Mutating an antibody Fv against a DUF1415 domain-containing protein

The target, from Gammaproteobacteria, has this sequence: MEKTCPINQTRQWLEEVVIGLNLCPFARKPFTAGQVRFAVSDSRNVETLLGDLHEELDHMDRVSAEEVDTTLLIITDQLDDFLDYNDVLDLADGLLEQQGWEGTYQIASFHPAYQFADTTADDPENYTNRAPYPILHILREASLDKGLASYPNPEQIPERNIATLNGLNEAQWQALFGGLPGAHR

The starting Fv has this sequence: VH: EVQLVESGGGLVQPGGSLRLSCATSGFTSTDSVTSWVRQPPGKALEWLGFIKISTSGTTTEYSASVKGRFSISRDNSQSILYLQMNTLRAEDSATYYCARRDHGTPGLAYWGQGTSVTVSS VL: DIVMTQSPSSLAVSAGEKVTMSCKSSQSPLSELLLILLLAWYQQKPGQSPKLLIYWASKRESGVPDRFTGSGSGTDFTLTINGVQAEDLAVYYCKQGLLLITFGGGTKLELK

This is the structural model for those sequences.
Amino acid sequence: MEKTCPINQTRQWLEEVVIGLNLCPFARKPFTAGQVRFAVSDSRNVETLLGDLHEELDHMDRVSAEEVDTTLLIITDQLDDFLDYNDVLDLADGLLEQQGWEGTYQIASFHPAYQFADTTADDPENYTNRAPYPILHILREASLDKGLASYPNPEQIPERNIATLNGLNEAQWQALFGGLPGAHR
Amino acid sequence: EVQLVESGGGLVQPGGSLRLSCATSGFTSTDSVTSWVRQPPGKALEWLGFIKISTSGTTTEYSASVKGRFSISRDNSQSILYLQMNTLRAEDSATYYCARRDHGTPGLAYWGQGTSVTVSS
Amino acid sequence: DIVMTQSPSSLAVSAGEKVTMSCKSSQSPLSELLLILLLAWYQQKPGQSPKLLIYWASKRESGVPDRFTGSGSGTDFTLTINGVQAEDLAVYYCKQGLLLITFGGGTKLELK
């Protein structure tokens, strides 16, 4: 019923923040080719969420990367707490291992209150991974390998992202991040 | 070192009440999901309920066998958890454990030593 | 409600033998695949608290000897001890679930 609003918010964030600030240099091509799947989990417990994740992984196994290169599984009704979200990330990795998908897929993390280790909540670098909702981002290892093979100095992406975020003025921050839950300046 | 210690067990009459404590220490995060589990003498483990403590608040759930009679709560410091048992029956006689998941593991990795409750007239 | 049925209720074996015990779920509100993800085994030695042995149906907890093997699919799961030792005398419990937990009735292992 309300699933189109979270998808539209996430699509806008992906386009304006992730791609618009070049925080993930591999995101533009699949986005413009219509190869990004947006899925919503409205589950209210972790067991059902793991089931939703498994269904999305099954779906990616059935289709080519040209049809679905990557999937954003948007979590709308739980995991507002970032530490709870991190616990689920580790369980999701266990799902990949148990199901034989380790080496085929990986799960990238996005959360409204994302915080890297050894940072404070207000540190600008945390915003590289702050999305409107908690997201389990399913990536194809083969697609990552292809992108990395042609990208010079991928190890410098975090530093470039930090510099980009530190260079934003107040109006830019408000326009890009002002609507996020718990946003700080 | 991670530690869970139950206390407060004893002898109580049917229809009575008793409050058990679970003291926690050595955990690196205040976020937690802790379960209470009981075991009648010579019988199987029975899960009773959990308390989840997070920055967004506290959540509890209970097994059907104890819902409405038992409640789980916490000390304001979040280092002591309680199991309040009301309207006790003979079949509630058991060793009571608190147990907690390790982060990222779907199993109860940490257990206390247990505290004994006997409901007898 | 989900019922976890363990069999046999008890067994006696000689040291060094291979032991197999069973855990079966009556049903799951989640897919059978998620039962595998949330299935764990516990060992409880006499007078002690339970100890986590295996999670994700087949992954050994740190410090658990290689002789313990978990397996299974669908609703049927197995704990195998390959070469039973005297210190393995215990009751073994399976459980399903992450937050809302159900334990099996246990299998008691004795040495002859």

Numbering is sequential along each chain. HC and LC mark the antibody's heavy and light chains, and unmarked residues belong to the target. The structures are computer models, and every binding verdict is a prediction drawn from them rather than a measurement.

The site is mostly helical. HC loops face Leu83 and an acidic stretch of Asp81, Asp84, Asp87 and Asp90. LC loops cover Glu47, Leu50, Leu91, Gly94, Leu95 and Gln98.

The first mutant is HC D31P+R101K+H103Q. HC Asp31 rests on Leu83 near Asp81 and Asp84, HC Arg101 salt-bridges Asp87, and HC His103 contacts Asn86 and Asp87 and hydrogen-bonds to Asp90. The combination is worth a look because it improves predicted binding, and it becomes the running best. The pose shifts, with proline still on Leu83, lysine still paired with Asp87, and glutamine making only light contact. HC Ser54 and HC Ser56 take over hydrogen bonding to Asp81 from HC Thr55. Removing a repulsive carboxylate plausibly helps, though no mutation is isolated.

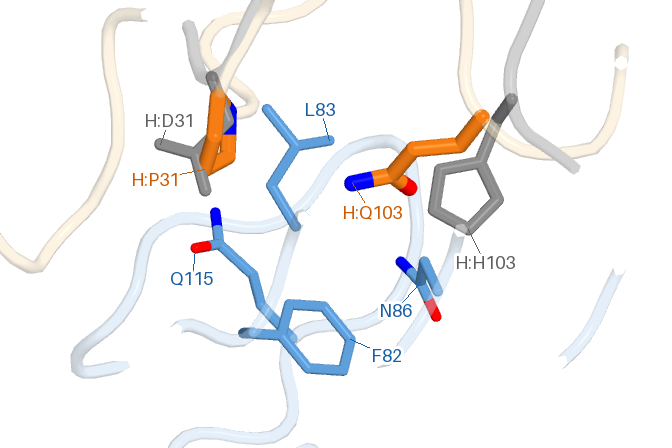
HC H103Q and D31P near Phe82, Leu83, Asn86 and Gln115, with the old binder overlaid on the new pose, old side chains gray, new ones orange and target residues blue. Dashes in these pictures mark polar contacts in a single prediction; the description keeps to bonds found in a majority of the models.

HC Q103F replaces that glutamine, which grazes Leu83, Asn86 and Asp90. Set against the running best, its modelled binding is about the same, so glutamine stays. The ring settles against Asn86 and Ala117, but this extra packing apparently counts for little.

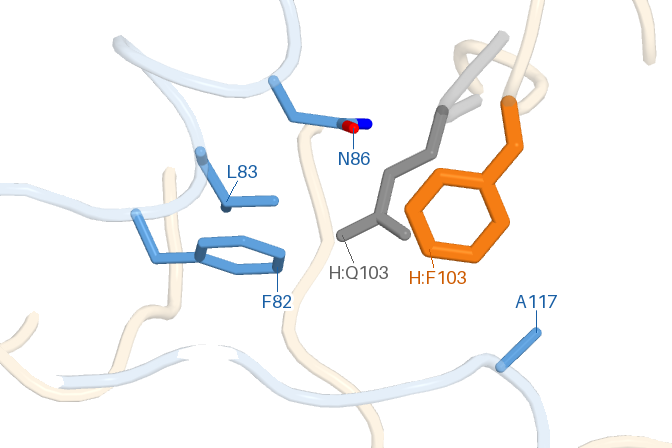
HC Q103F with Phe82, Leu83, Asn86 and Ala117.

HC P31A+S32D+S54I changes three residues that touch Leu83, HC Ser32 only faintly. HC Ser54 also hydrogen-bonds to Asp81. Carrying these, the binder forms a far weaker predicted interaction, with no reliable pose. Isoleucine cannot replace the serine's hydrogen bond, and aspartate brings negative charge back toward an acidic surface, so either could be responsible.

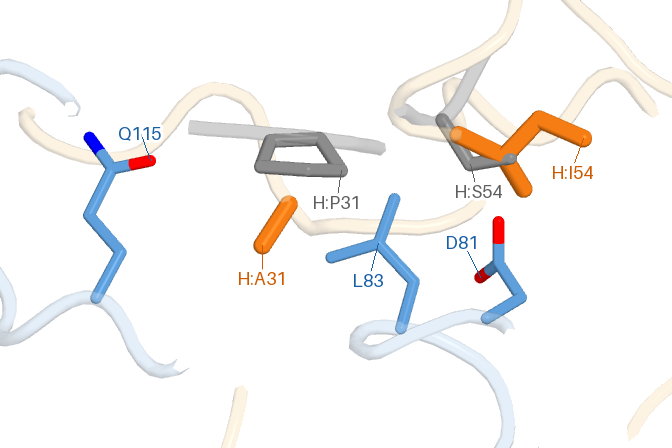
HC S54I and P31A with Asp81, Leu83 and Gln115.

LC L33S swaps a CDR-L1 leucine that lies against Leu95 and Gln98. With it, predicted binding weakens sharply, and the model cannot place the antibody with confidence. Since this is a single mutation, the loss belongs to this position. A small polar serine probably cannot supply the hydrophobic cover that leucine gives the helix.

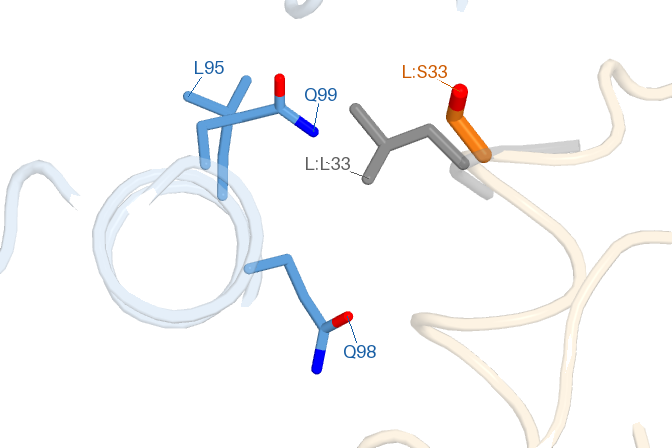
LC L33S overlaid on the earlier pose, with Leu95, Gln98 and Gln99.

Next comes HC Q103K + LC L34P+L98R. HC Gln103 is loosely engaged, LC Leu34 brushes Glu47, Leu50 and Leu91, and LC Leu98 sits against Asp87. This one is instructive because it badly impairs predicted binding despite new salt bridges, from the lysine to Asp90, the arginine to Asp87 and LC Lys59 to Glu97. The proline contacts Glu47, but the pose moves and LC Ser31 loses its backbone hydrogen bond to that residue. Proline may distort CDR-L1 enough to outweigh the charge pairing.

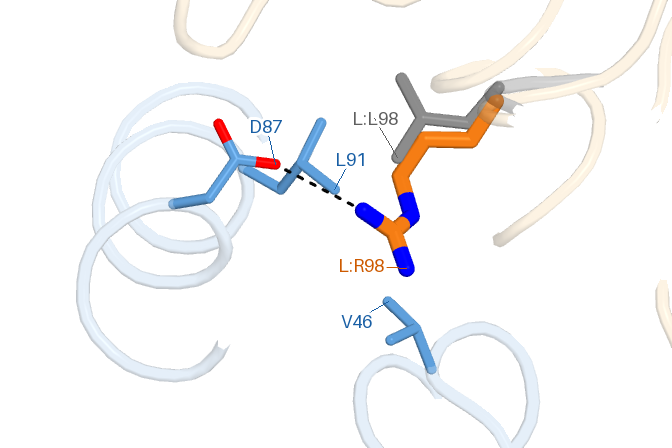
LC L98R with Val46, Asp87 and Leu91, the old binder overlaid on the new pose.

In HC S54T + LC L30I+L37D, the outgoing HC Ser54 bonds to Asp81, LC Leu30 skims Glu47, and LC Leu37 lies on Leu91 and Gly94. Against the running best, computed binding is far inferior, and no dependable pose emerges. The aspartate is the likeliest culprit, since burying a charge on a nonpolar patch is costly.

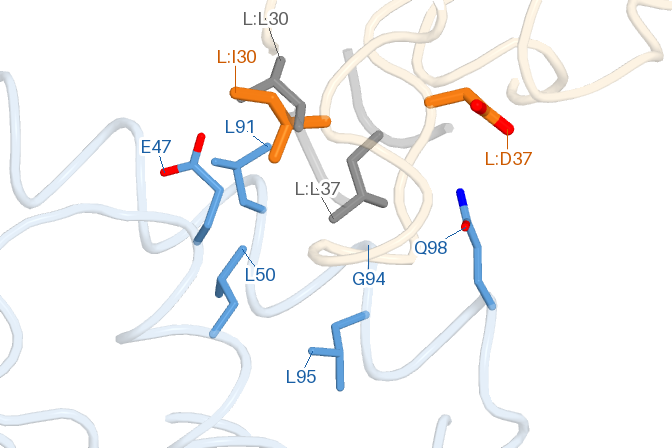
LC L37D and L30I with Glu47, Leu50, Leu91, Gly94, Leu95 and Gln98.

LC L99R changes a CDR-L3 leucine that only just reaches Asp87. Carrying it, the binder forms a much stronger predicted interaction, and this is the new running best. Arginine salt-bridges Asp84 and Asp87 and hydrogen-bonds to the Leu83 backbone, while LC Leu38 gains packing on Leu91. Its long reach and positive guanidinium group seem well matched to neighboring carboxylates that leucine could do little with.

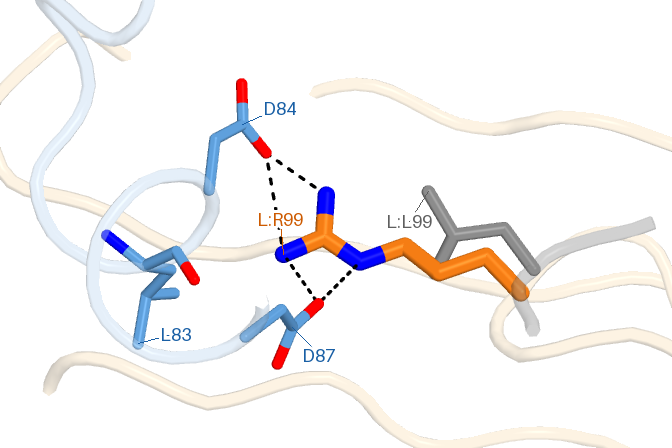
LC L99R with Leu83, Asp84 and Asp87.

HC P31L+T105R + LC L98V alters HC Pro31, on Leu83 and Gln115, HC Thr105, lightly touching Asp90, and LC Leu98, on Asp87. With these, predicted binding holds steady and the running best stands. The new leucine adds contact with Phe82, and the arginine hydrogen-bonds to Asp90 through its backbone, but valine scarcely reaches Asp87. Gains and losses may cancel.

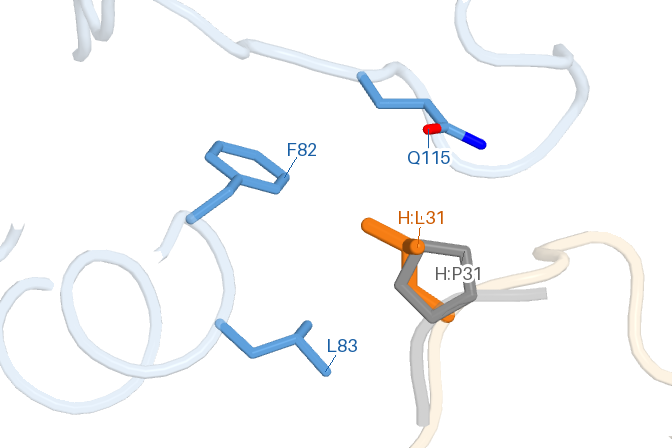
HC P31L with Phe82, Leu83 and Gln115.

HC T55D replaces a threonine in glancing contact with Ala113, Gln115 and Ala121. It is informative because it hardly moves predicted binding, and it is not kept. Aspartate merely brushes Gln115 and Ala121, which suggests a tolerant spot at the rim.

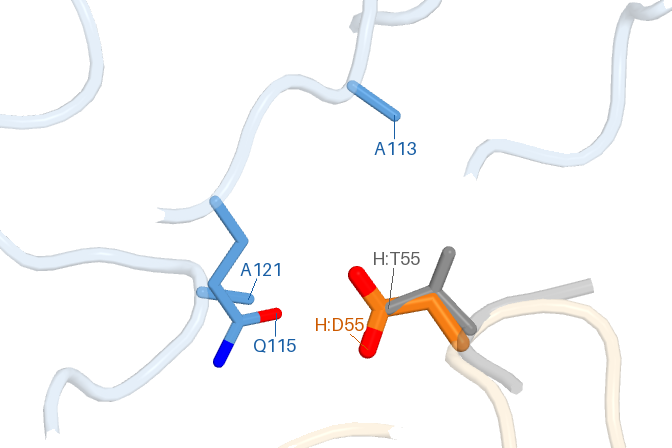
HC T55D with Ala113, Gln115 and Ala121.

HC T105L + LC L98F+R99H changes the threonine near Asp90, the leucine on Asp87 and the arginine spanning Asp84 and Asp87. Compared with the running best, its modelled binding is much poorer. The new leucine still only grazes Asp90, and phenylalanine adds packing on Leu91. Histidine, shorter and mostly neutral, hydrogen-bonds to Asp87 but forms no salt bridge. That loss probably dominates, given what arginine did alone, although HC Gly104 and LC Ser31 also lose hydrogen bonds.

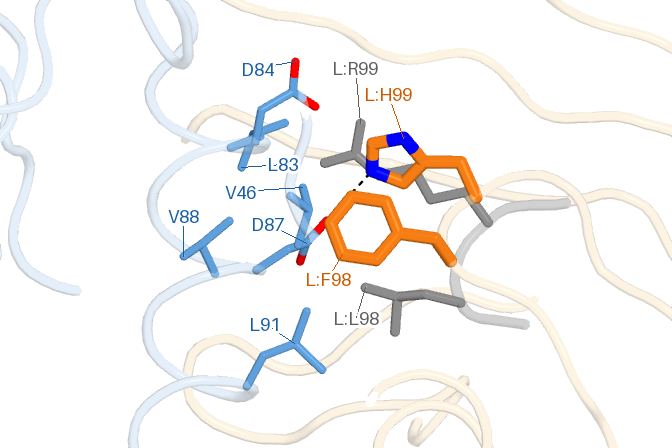
LC R99H and L98F with Val46, Leu83, Asp84, Asp87, Val88 and Leu91.

HC S32W+D102K + LC L30G replaces residues in marginal contact with Leu83, Asp90 and Glu47, respectively. Carrying them, the binder forms a weaker predicted interaction. Neither tryptophan nor lysine finds a lasting partner, and glycine just skims Leu91. The pose shifts, HC Pro31 leaves Leu83 and Gln115, and LC Ser31 loses its backbone bond to Glu47. The damage looks indirect, perhaps through altered loop shapes.

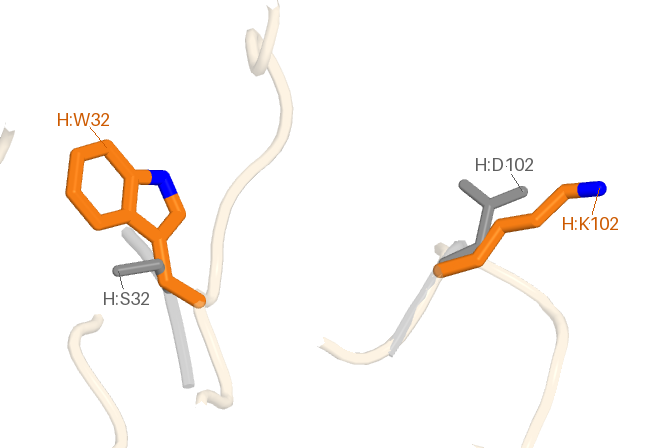
HC S32W and D102K, the old binder overlaid on the new pose, with no target residue near enough to draw.

HC S54N + LC S31D+L37P touches HC Ser54 at Asp81, LC Leu37 at Leu91 and Gly94, and LC Ser31, which hydrogen-bonds to Glu47 through both backbone and side chain. With these, predicted binding drops steeply and the pose is unresolved. Aspartate could repel Glu47, and proline could bend the loop while giving up leucine's packing.

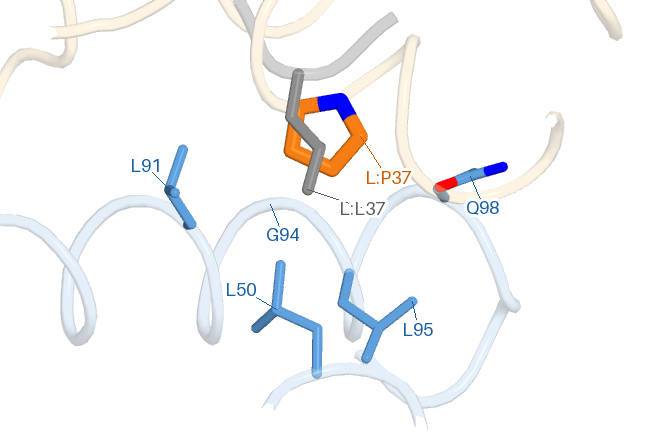
LC L37P with Leu50, Leu91, Gly94, Leu95 and Gln98.

LC L38F enlarges a leucine that rests on Leu91. It deserves attention because, on its own, it severely impairs predicted binding, leaving no trustworthy pose. Both side chains are hydrophobic, so shape is the likely issue, with too little room for a rigid ring.

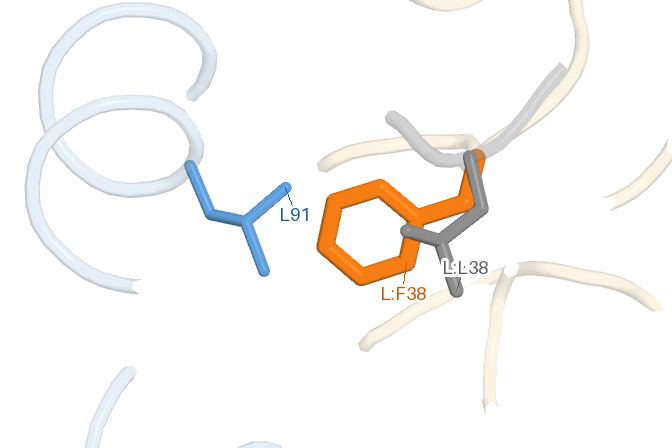
LC L38F overlaid on the earlier pose, with Leu91.

HC S54H + LC L30F+S31G replaces the serines bonded to Asp81 and Glu47, plus the leucine skimming Glu47. Beside the running best, its computed binding is inferior. Histidine only brushes Leu83, phenylalanine and glycine only brush Glu47, and HC Ser56 lets go of Asp81 too. Losing hydrogen bonds on both flanks of the site is a reasonable explanation.

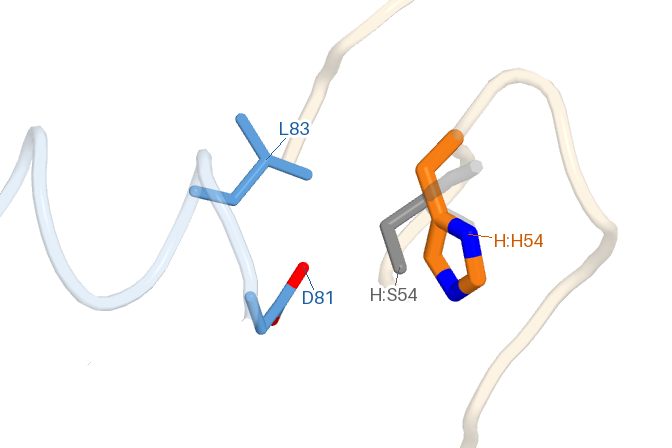
HC S54H with Asp81 and Leu83.

In HC K52V+T55V + LC S31Y, the outgoing HC Lys52 salt-bridges Asp81 and Asp84 and touches Leu83, HC Thr55 sits at the rim, and LC Ser31 holds Glu47. The mutant's predicted interaction roughly matches that of the running best, which stays. HC Val52 keeps only the Leu83 contact, and HC Val55 remains peripheral. Tyrosine preserves the backbone bond to Glu47, spreads over Leu50, Gly51 and His54, and hydrogen-bonds to His54. This may offset the lost salt bridges.

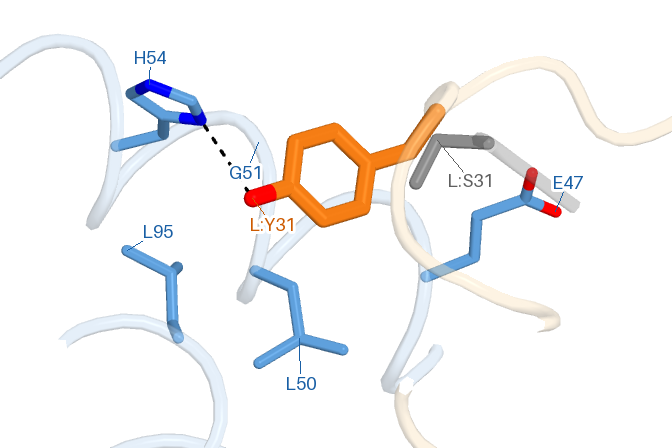
LC S31Y with Glu47, Leu50, Gly51, His54 and Leu95, the old binder overlaid on the new pose.

HC I53L + LC L37F+S58R changes HC Ile53, at the edge of Leu83, LC Leu37, on Leu91 and Gly94, and LC Ser58, hydrogen-bonded to Gln98. With these, predicted binding weakens greatly, and no convincing pose is found. Either larger LC side chain could crowd the helix.

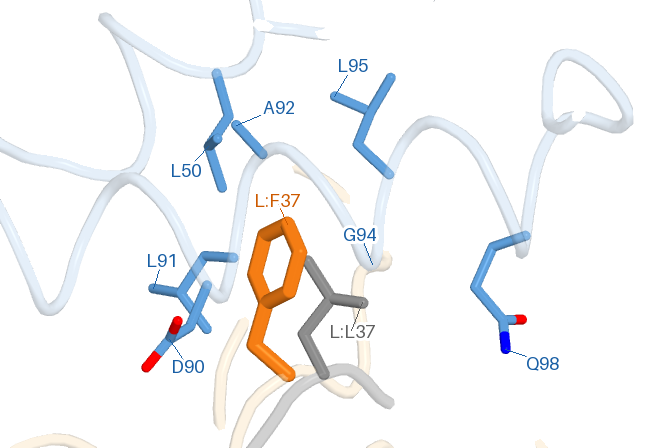
LC L37F overlaid on the earlier pose, with Leu50, Asp90, Leu91, Ala92, Gly94, Leu95 and Gln98.

HC P31L+T55D+T105R revisits the proline on Leu83 and Gln115, the rim threonine and the threonine near Asp90. It is worth a look because it improves predicted binding, and it becomes the running best. Leucine packs on Leu83, the arginine's backbone bonds to Asp90, and HC Thr28 gains a backbone-to-backbone hydrogen bond with Asp118. The aspartate sits unfavorably near Asp81, and LC Ser31 keeps its backbone bond to Glu47 but loses the side-chain one. These mutations appeared earlier in neutral mutants. Retaining LC Leu98 may matter, but the contacts don't fully explain the gain.

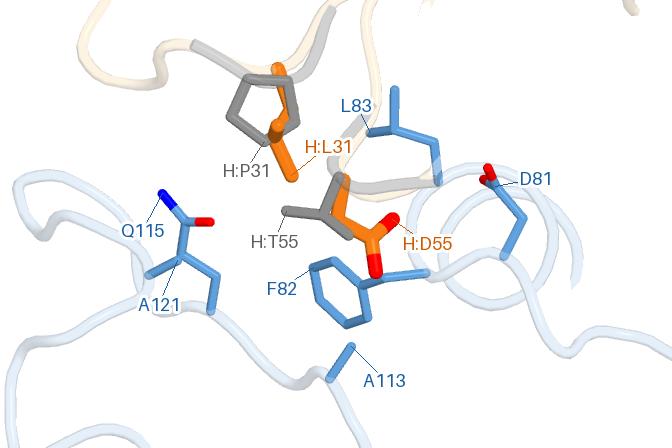
HC T55D and P31L with Asp81, Phe82, Leu83, Ala113, Gln115 and Ala121.

That mutant is the best overall, with a confidently modelled interface and far better predicted binding than the start. It carries HC D31L+T55D+R101K+H103Q+T105R + LC L99R.

Its sequence is: VH: EVQLVESGGGLVQPGGSLRLSCATSGFTSTLSVTSWVRQPPGKALEWLGFIKISDSGTTTEYSASVKGRFSISRDNSQSILYLQMNTLRAEDSATYYCARKDQGRPGLAYWGQGTSVTVSS VL: DIVMTQSPSSLAVSAGEKVTMSCKSSQSPLSELLLILLLAWYQQKPGQSPKLLIYWASKRESGVPDRFTGSGSGTDFTLTINGVQAEDLAVYYCKQGLRLITFGGGTKLELK

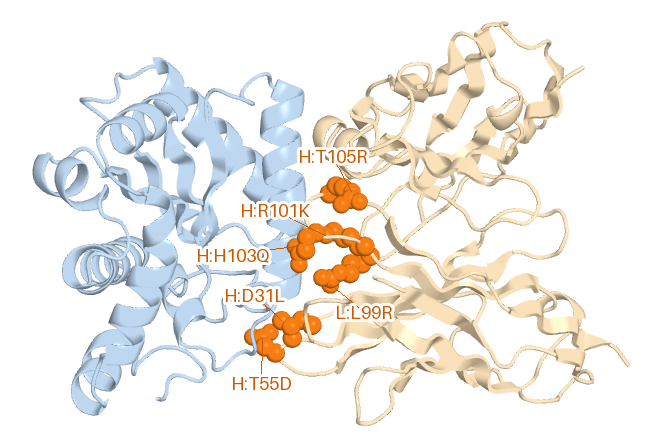
The final complex, with the target pale blue, the binder pale orange and side chains that differ from the start as orange spheres.

The predictions favor well-placed positive charge against the acidic stretch. The clearest case is LC Arg99 at Asp84 and Asp87, accompanied by HC Lys101 at Asp87 and Asp90 and HC Lys52 at Asp81 and Asp84. They also favor leucine at LC 33 and 38, against Leu95 and Leu91. On evidence from combined mutations only, they favor leucine at LC 37, a nonpolar HC 31 on Leu83, serine at HC 54 for Asp81, and an intact backbone bond from LC 31 to Glu47. HC 55 and 103 look more forgiving.

The models argue against a small polar residue at LC 33, an aromatic ring at LC 38 and, less certainly, proline or acidic residues in CDR-L1. Extra positive charge is no guarantee either, since it appears to pay only when it reaches a carboxylate and leaves the rest of the interface in place.